# Tuning an antibody against an anti-sigma factor antagonist

The target was a bacterial anti-sigma factor antagonist. Its site was mostly helical, with hydrophobic side chains among serines and charged residues. The binder was an antibody Fv, numbered here sequentially along each chain.

Target sequence: MLTVKSRQHGTATVIEPSGRIDSTTAKEFEQLIAPPLVAGSHRLVVDLSGLEYISSAGLRVFLTAAKQCKSAGGALTLCSASDGVREVFEISGFSSLFGLHDSVEAAVKVFGEATA

Starting design: VH: EVQLQESGPSLVKPSQTLSLTCSVTGDSVTNHAWSWIRKFPGNKLEYMGYIGSSGSTYYHPSLKSRISITRDTSKNQYYLQLNSVTTEDTATYYCARIEDPYWGQGTSVTVSS VL: DIVLTQSPATLSVTPGDSVSLSCRASQSVYFLLHWYQQKSHESPRLLIKYTTELESGIPSRFSGSGSGTDFTLSINSVETEDFGMYFCQQTASKLLTFGGGTKLEIK

All structures and binding effects below were predicted by computer, and none is an experimental finding. Each mutant was built on and compared with the working design, the best one so far.

## 1. Light-chain Y30→L

Light-chain Y30, in CDR-L1, rested against target S56 and A57. For leucine, the predicted verdict was unfavorable. It touched the same pair, but heavy-chain H32 lost its hydrogen bond to target S96. A broad ring may cover this patch better.

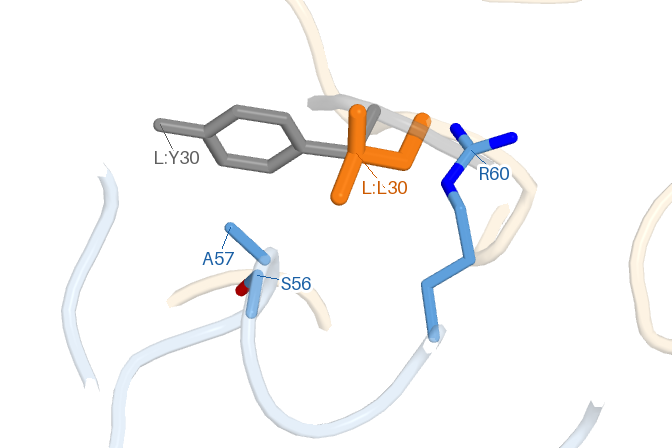
Light-chain Y30→L near S56, A57 and R60, with the old side chain gray, the new one orange and target residues blue. The close-ups each come from a single predicted structure, whose polar contacts are dashed; the text goes by what most predictions agree on, which may be fewer bonds.

## 2. Heavy-chain E99→N

Heavy-chain E99, in CDR-H3, touched target E90, G93 and S96 and hydrogen-bonded to S95 and S96. The mutant was predicted to be an improved binder and became the working design. Asparagine bonded to the target's S92 backbone, while heavy-chain H32 now bonded to target S95 and the S96 backbone. Removing a negative charge beside target E90 probably helped.

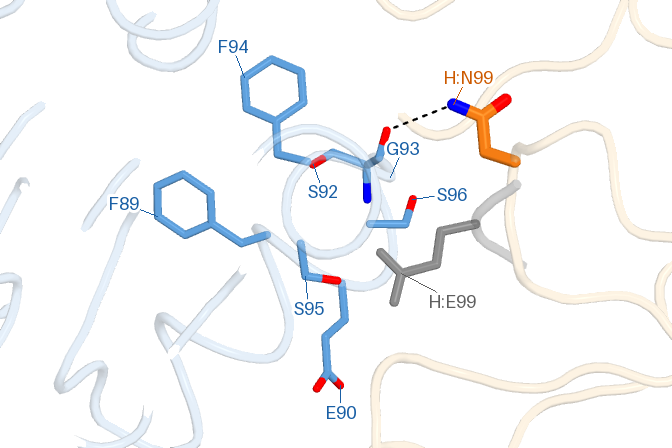
Heavy-chain E99→N among target E90, S92, G93, S95 and S96.

## 3. Light-chain T91→K

Light-chain T91, in CDR-L3, only grazed target I91 and S92. Predicted binding with lysine was severely impaired. Lysine added no real contact, and heavy-chain H32 and N99 lost their hydrogen bonds to the target. A long, charged side chain may have unsettled the fit.

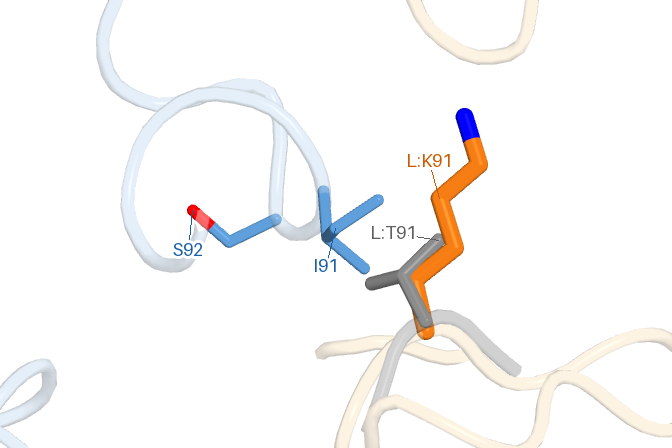
Light-chain T91→K beside target I91 and S92.

## 4. Heavy-chain A33→N

Heavy-chain A33, in CDR-H1, scarcely reached target E90. With asparagine, the modelled interface was plausibly less stable. The new side chain pressed against E90, but heavy-chain S53 lost its backbone bond to that residue and heavy-chain H32 lost its hydrogen bonds, suggesting crowding.

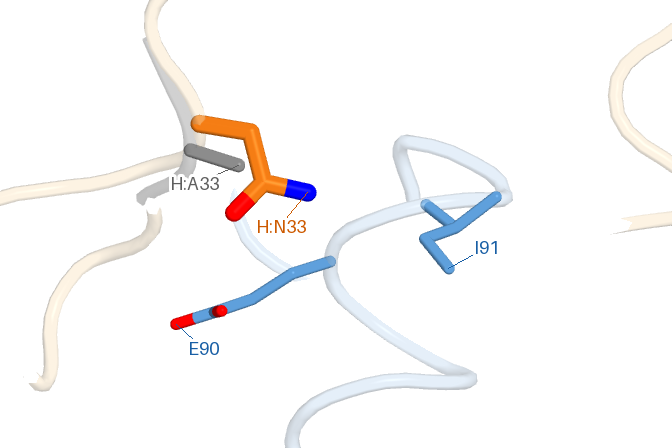
Heavy-chain A33→N beside target E90 and I91.

## 5. Heavy-chain N99→D

Heavy-chain N99 hydrogen-bonded to the target's S92 backbone. Aspartate seemed to hurt predicted binding. It bonded to target S95 and S96, as glutamate had, while heavy-chain H32 lost its bonds there. Aspartate and asparagine are similar in size, so negative charge was the likely problem.

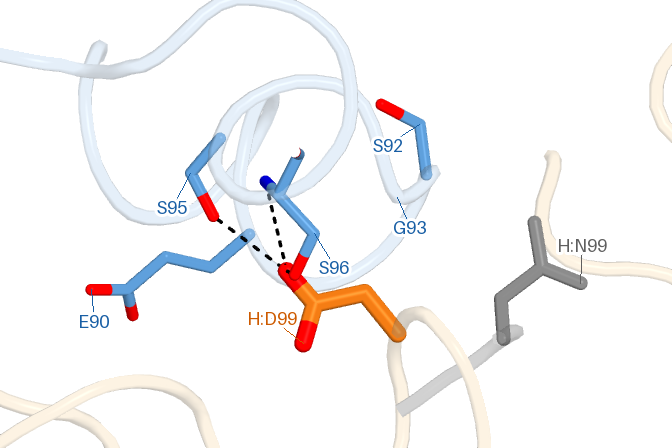
Heavy-chain N99→D among target E90, S92, S95 and S96.

## 6. Heavy-chain R97→E

Heavy-chain R97, in CDR-H3, brushed target S96. Predicted affinity decreased with the charge reversal. Glutamate gained a hydrogen bond to S96, but heavy-chain H32 lost its bond to that residue's backbone, and light-chain Y50 lost contact with target L97. The new bond may not have repaid those losses.

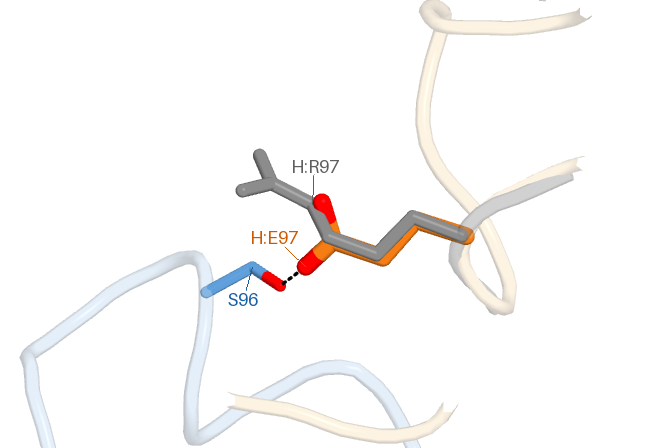
Heavy-chain R97→E beside target S96.

## 7. Heavy-chain H32→K

Heavy-chain H32, in CDR-H1, lay against target S96 and hydrogen-bonded to its backbone and to S95. The computed verdict on lysine was unfavorable. It touched both serines but bonded to neither, suggesting that histidine's ring placed its polar atoms better.

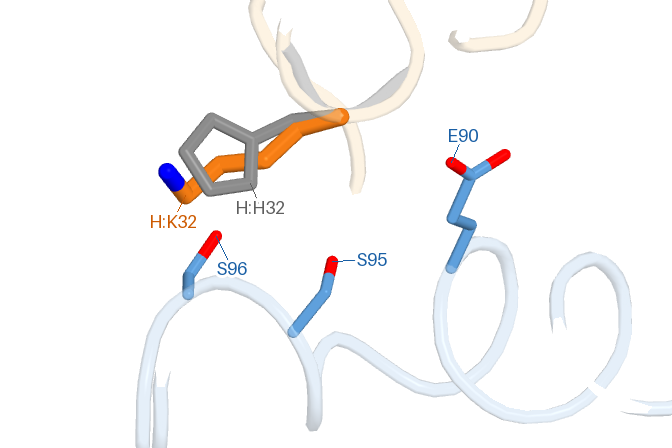
Heavy-chain H32→K near target E90, S95 and S96.

## 8. Heavy-chain S53→H

Heavy-chain S53, in CDR-H2, hydrogen-bonded to target E90 through both backbone and side chain. The mutant was modelled as a poorer binder. Histidine touched target D83, R86 and E90 and bonded to both acids, but the backbone bond disappeared. That bond may have mattered more than the added contacts.

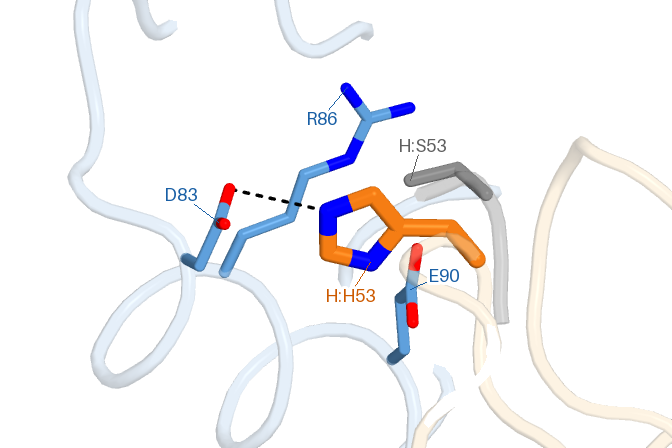
Heavy-chain S53→H near target D83, R86 and E90.

## 9. Light-chain L32→N

Light-chain L32, in CDR-L1, nestled against target S56 and L59. Binding with asparagine was predicted to be impaired. A hydrogen bond to the target's S56 backbone replaced that packing, probably a poor trade beside a hydrophobic leucine.

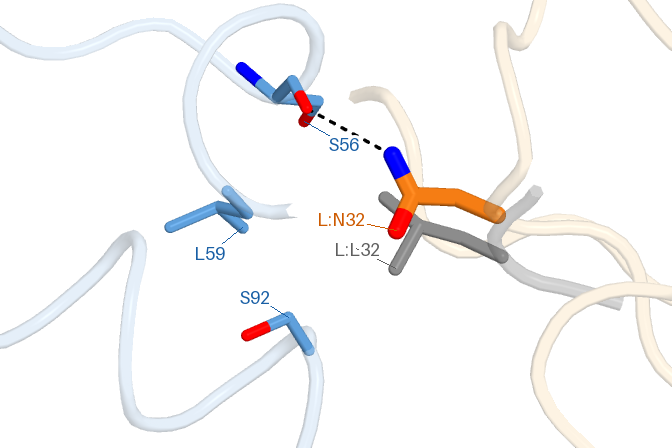
Light-chain L32→N near target S56, L59 and S92.

## 10. Heavy-chain I98→T

Heavy-chain I98, in CDR-H3, leaned on target I91. With threonine, the modelled interface was plausibly as stable as before, and isoleucine stayed. Threonine kept the contact, so a smaller branched side chain apparently sufficed.

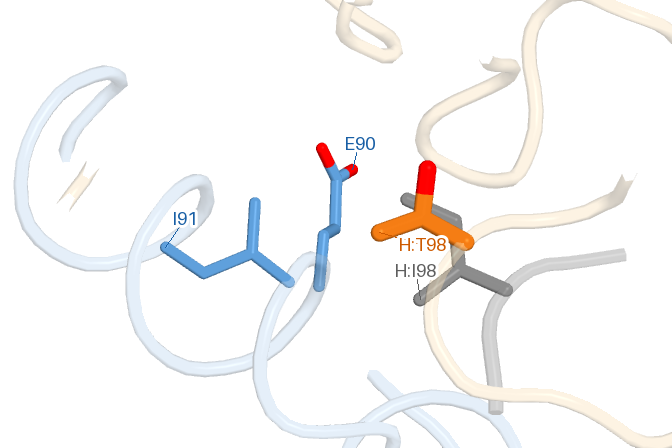
Heavy-chain I98→T beside target E90 and I91.

## 11. Heavy-chain I98→Y

The same isoleucine, resting on target I91, next became tyrosine. This change seemed to hurt in the prediction. Tyrosine bonded to the target's I91 backbone, but heavy-chain H32 and Y50 lost hydrogen bonds. The ring may have been too bulky here.

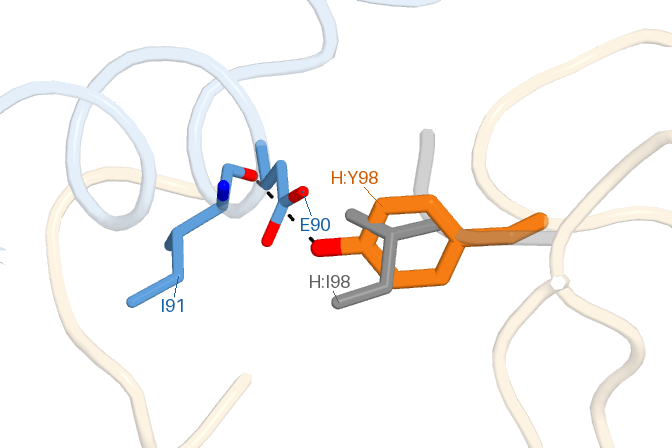
Heavy-chain I98→Y beside target E90 and I91.

## 12. Heavy-chain G52→F

Heavy-chain G52, in CDR-H2, made only glancing contact with target E90. Predicted affinity increased with phenylalanine, which joined the working design. The ring lay across target E87, E90 and I91, although heavy-chain Y50 lost its hydrogen bond to E87. It likely filled empty space over the isoleucine and the glutamates' nonpolar stems.

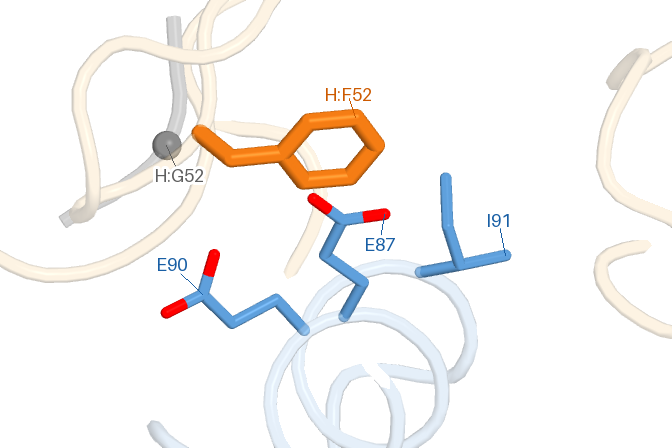
Heavy-chain G52→F near target E87, E90 and I91.

## 13. Heavy-chain S56→N

Heavy-chain S56, in CDR-H2, hardly reached target E87. The predicted verdict on asparagine was neutral, and it was not kept. It added a hydrogen bond to E87, perhaps worth little more than the bonds to water it replaced.

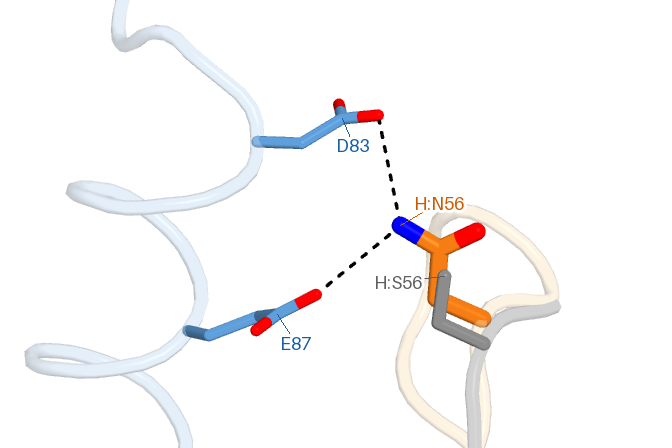
Heavy-chain S56→N near target D83 and E87.

## 14. Light-chain T91→S

Light-chain T91 now skimmed target S56, I91 and S92. The mutant was computed to be an equivalent binder, so threonine stayed. Serine still grazed the latter two, consistent with a position that tolerates small side chains but contributes little directly.

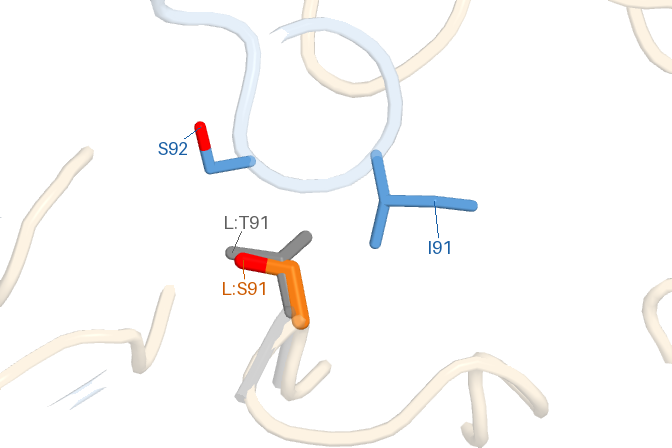
Light-chain T91→S beside target I91 and S92.

## 15. Light-chain K94→R

Light-chain K94, in CDR-L3, formed a salt bridge with target E87. Predicted binding was preserved with arginine, and the working design kept lysine. The bridge survived, so either positive side chain seemed to serve.

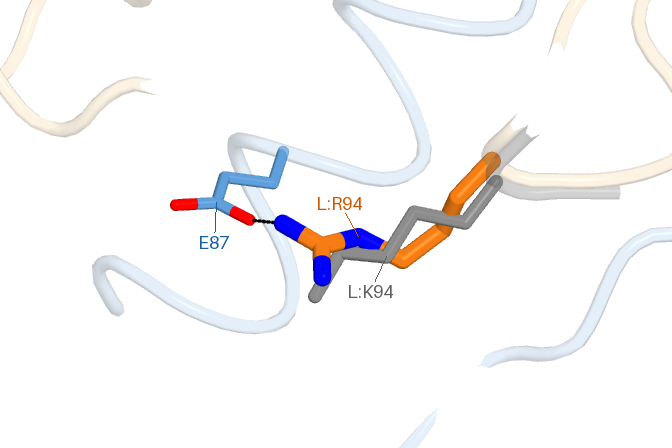
Light-chain K94→R beside target E87.

## 16. Light-chain L32→I

Light-chain L32 still sat against target S56 and L59. With isoleucine, the modelled interface was plausibly less stable. The contacts were unchanged and did not explain the drop, though leucine's shape may fit better.

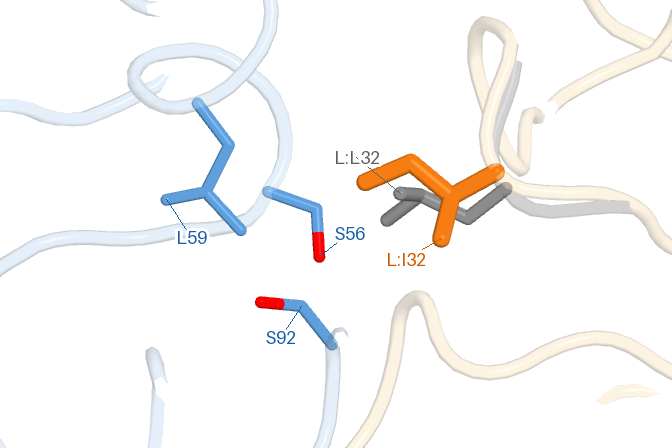
Light-chain L32→I near target S56, L59 and S92.

## 17. Light-chain A92→S

Light-chain A92, in CDR-L3, hydrogen-bonded through its backbone to target S56. Serine seemed to do nothing for predicted binding and was not adopted. The bond persisted, presumably because it did not rely on the side chain.

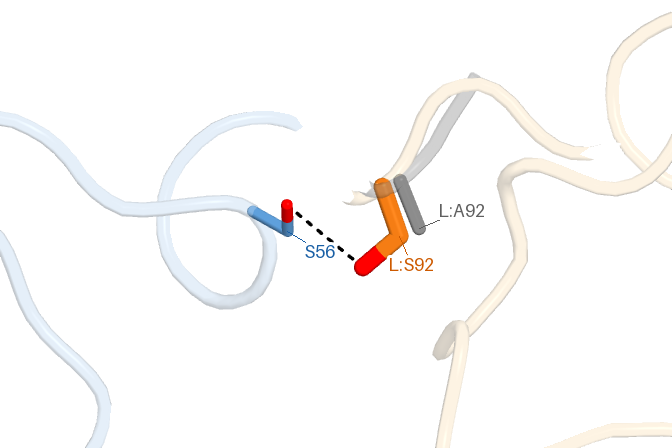
Light-chain A92→S beside target S56.

## 18. Heavy-chain S53→Y

Heavy-chain S53 still held target E90 through backbone and side chain. Predicted affinity was maintained with tyrosine, and serine stayed. Tyrosine touched target R86 and bonded to target D102. Unlike histidine, it preserved the backbone bond to E90, which may explain why it was tolerated.

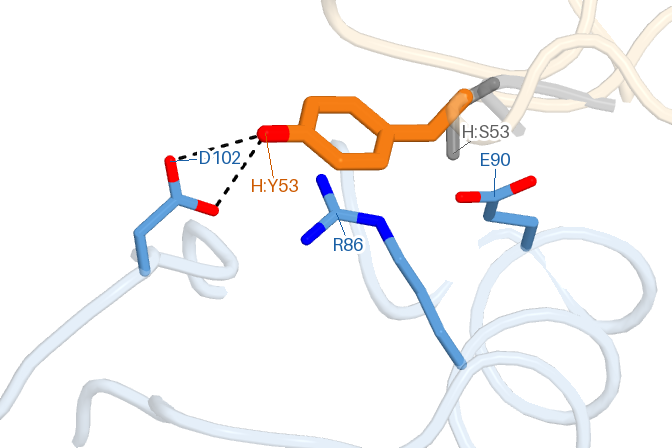
Heavy-chain S53→Y near target R86, E90 and D102.

## What this target wants

The best design carried heavy-chain E99→N + G52→F. It was predicted to bind far better than the start, with moderate confidence in the modelled interface.

Final design: VH: EVQLQESGPSLVKPSQTLSLTCSVTGDSVTNHAWSWIRKFPGNKLEYMGYIFSSGSTYYHPSLKSRISITRDTSKNQYYLQLNSVTTEDTATYYCARINDPYWGQGTSVTVSS VL: DIVLTQSPATLSVTPGDSVSLSCRASQSVYFLLHWYQQKSHESPRLLIKYTTELESGIPSRFSGSGSGTDFTLSINSVETEDFGMYFCQQTASKLLTFGGGTKLEIK

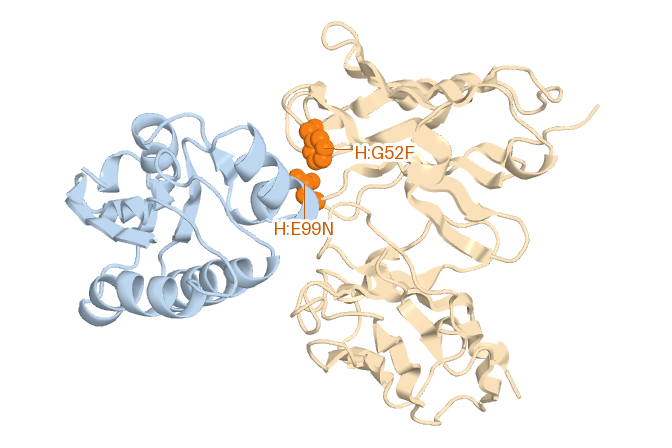
The final complex, with the target pale blue, the binder pale orange and heavy-chain E99→N + G52→F as orange spheres.

On the heavy chain, the predictions favored an aromatic ring at 52 over target E87, E90 and I91, and neutral asparagine rather than an acid at 99. They also favored histidine at 32 beside target S95 and S96, a compact branched residue at 98, and a backbone bond from 53 to target E90.

On the light chain, they favored tyrosine at 30 and leucine at 32 around target S56, with lysine or arginine at 94 facing target E87. Light-chain F31 and Y50 covered the hydrophobic patch around target L63 and F94, and light-chain E53 paired with target K67, though none of these was varied.

The changes to avoid, by these predictions, were lysine at light-chain 91 above all, followed by added bulk at heavy-chain 33 or 98 and an acid at heavy-chain 97. A new hydrogen bond alone was a poor guide, especially when it cost existing bonds or hydrophobic contact.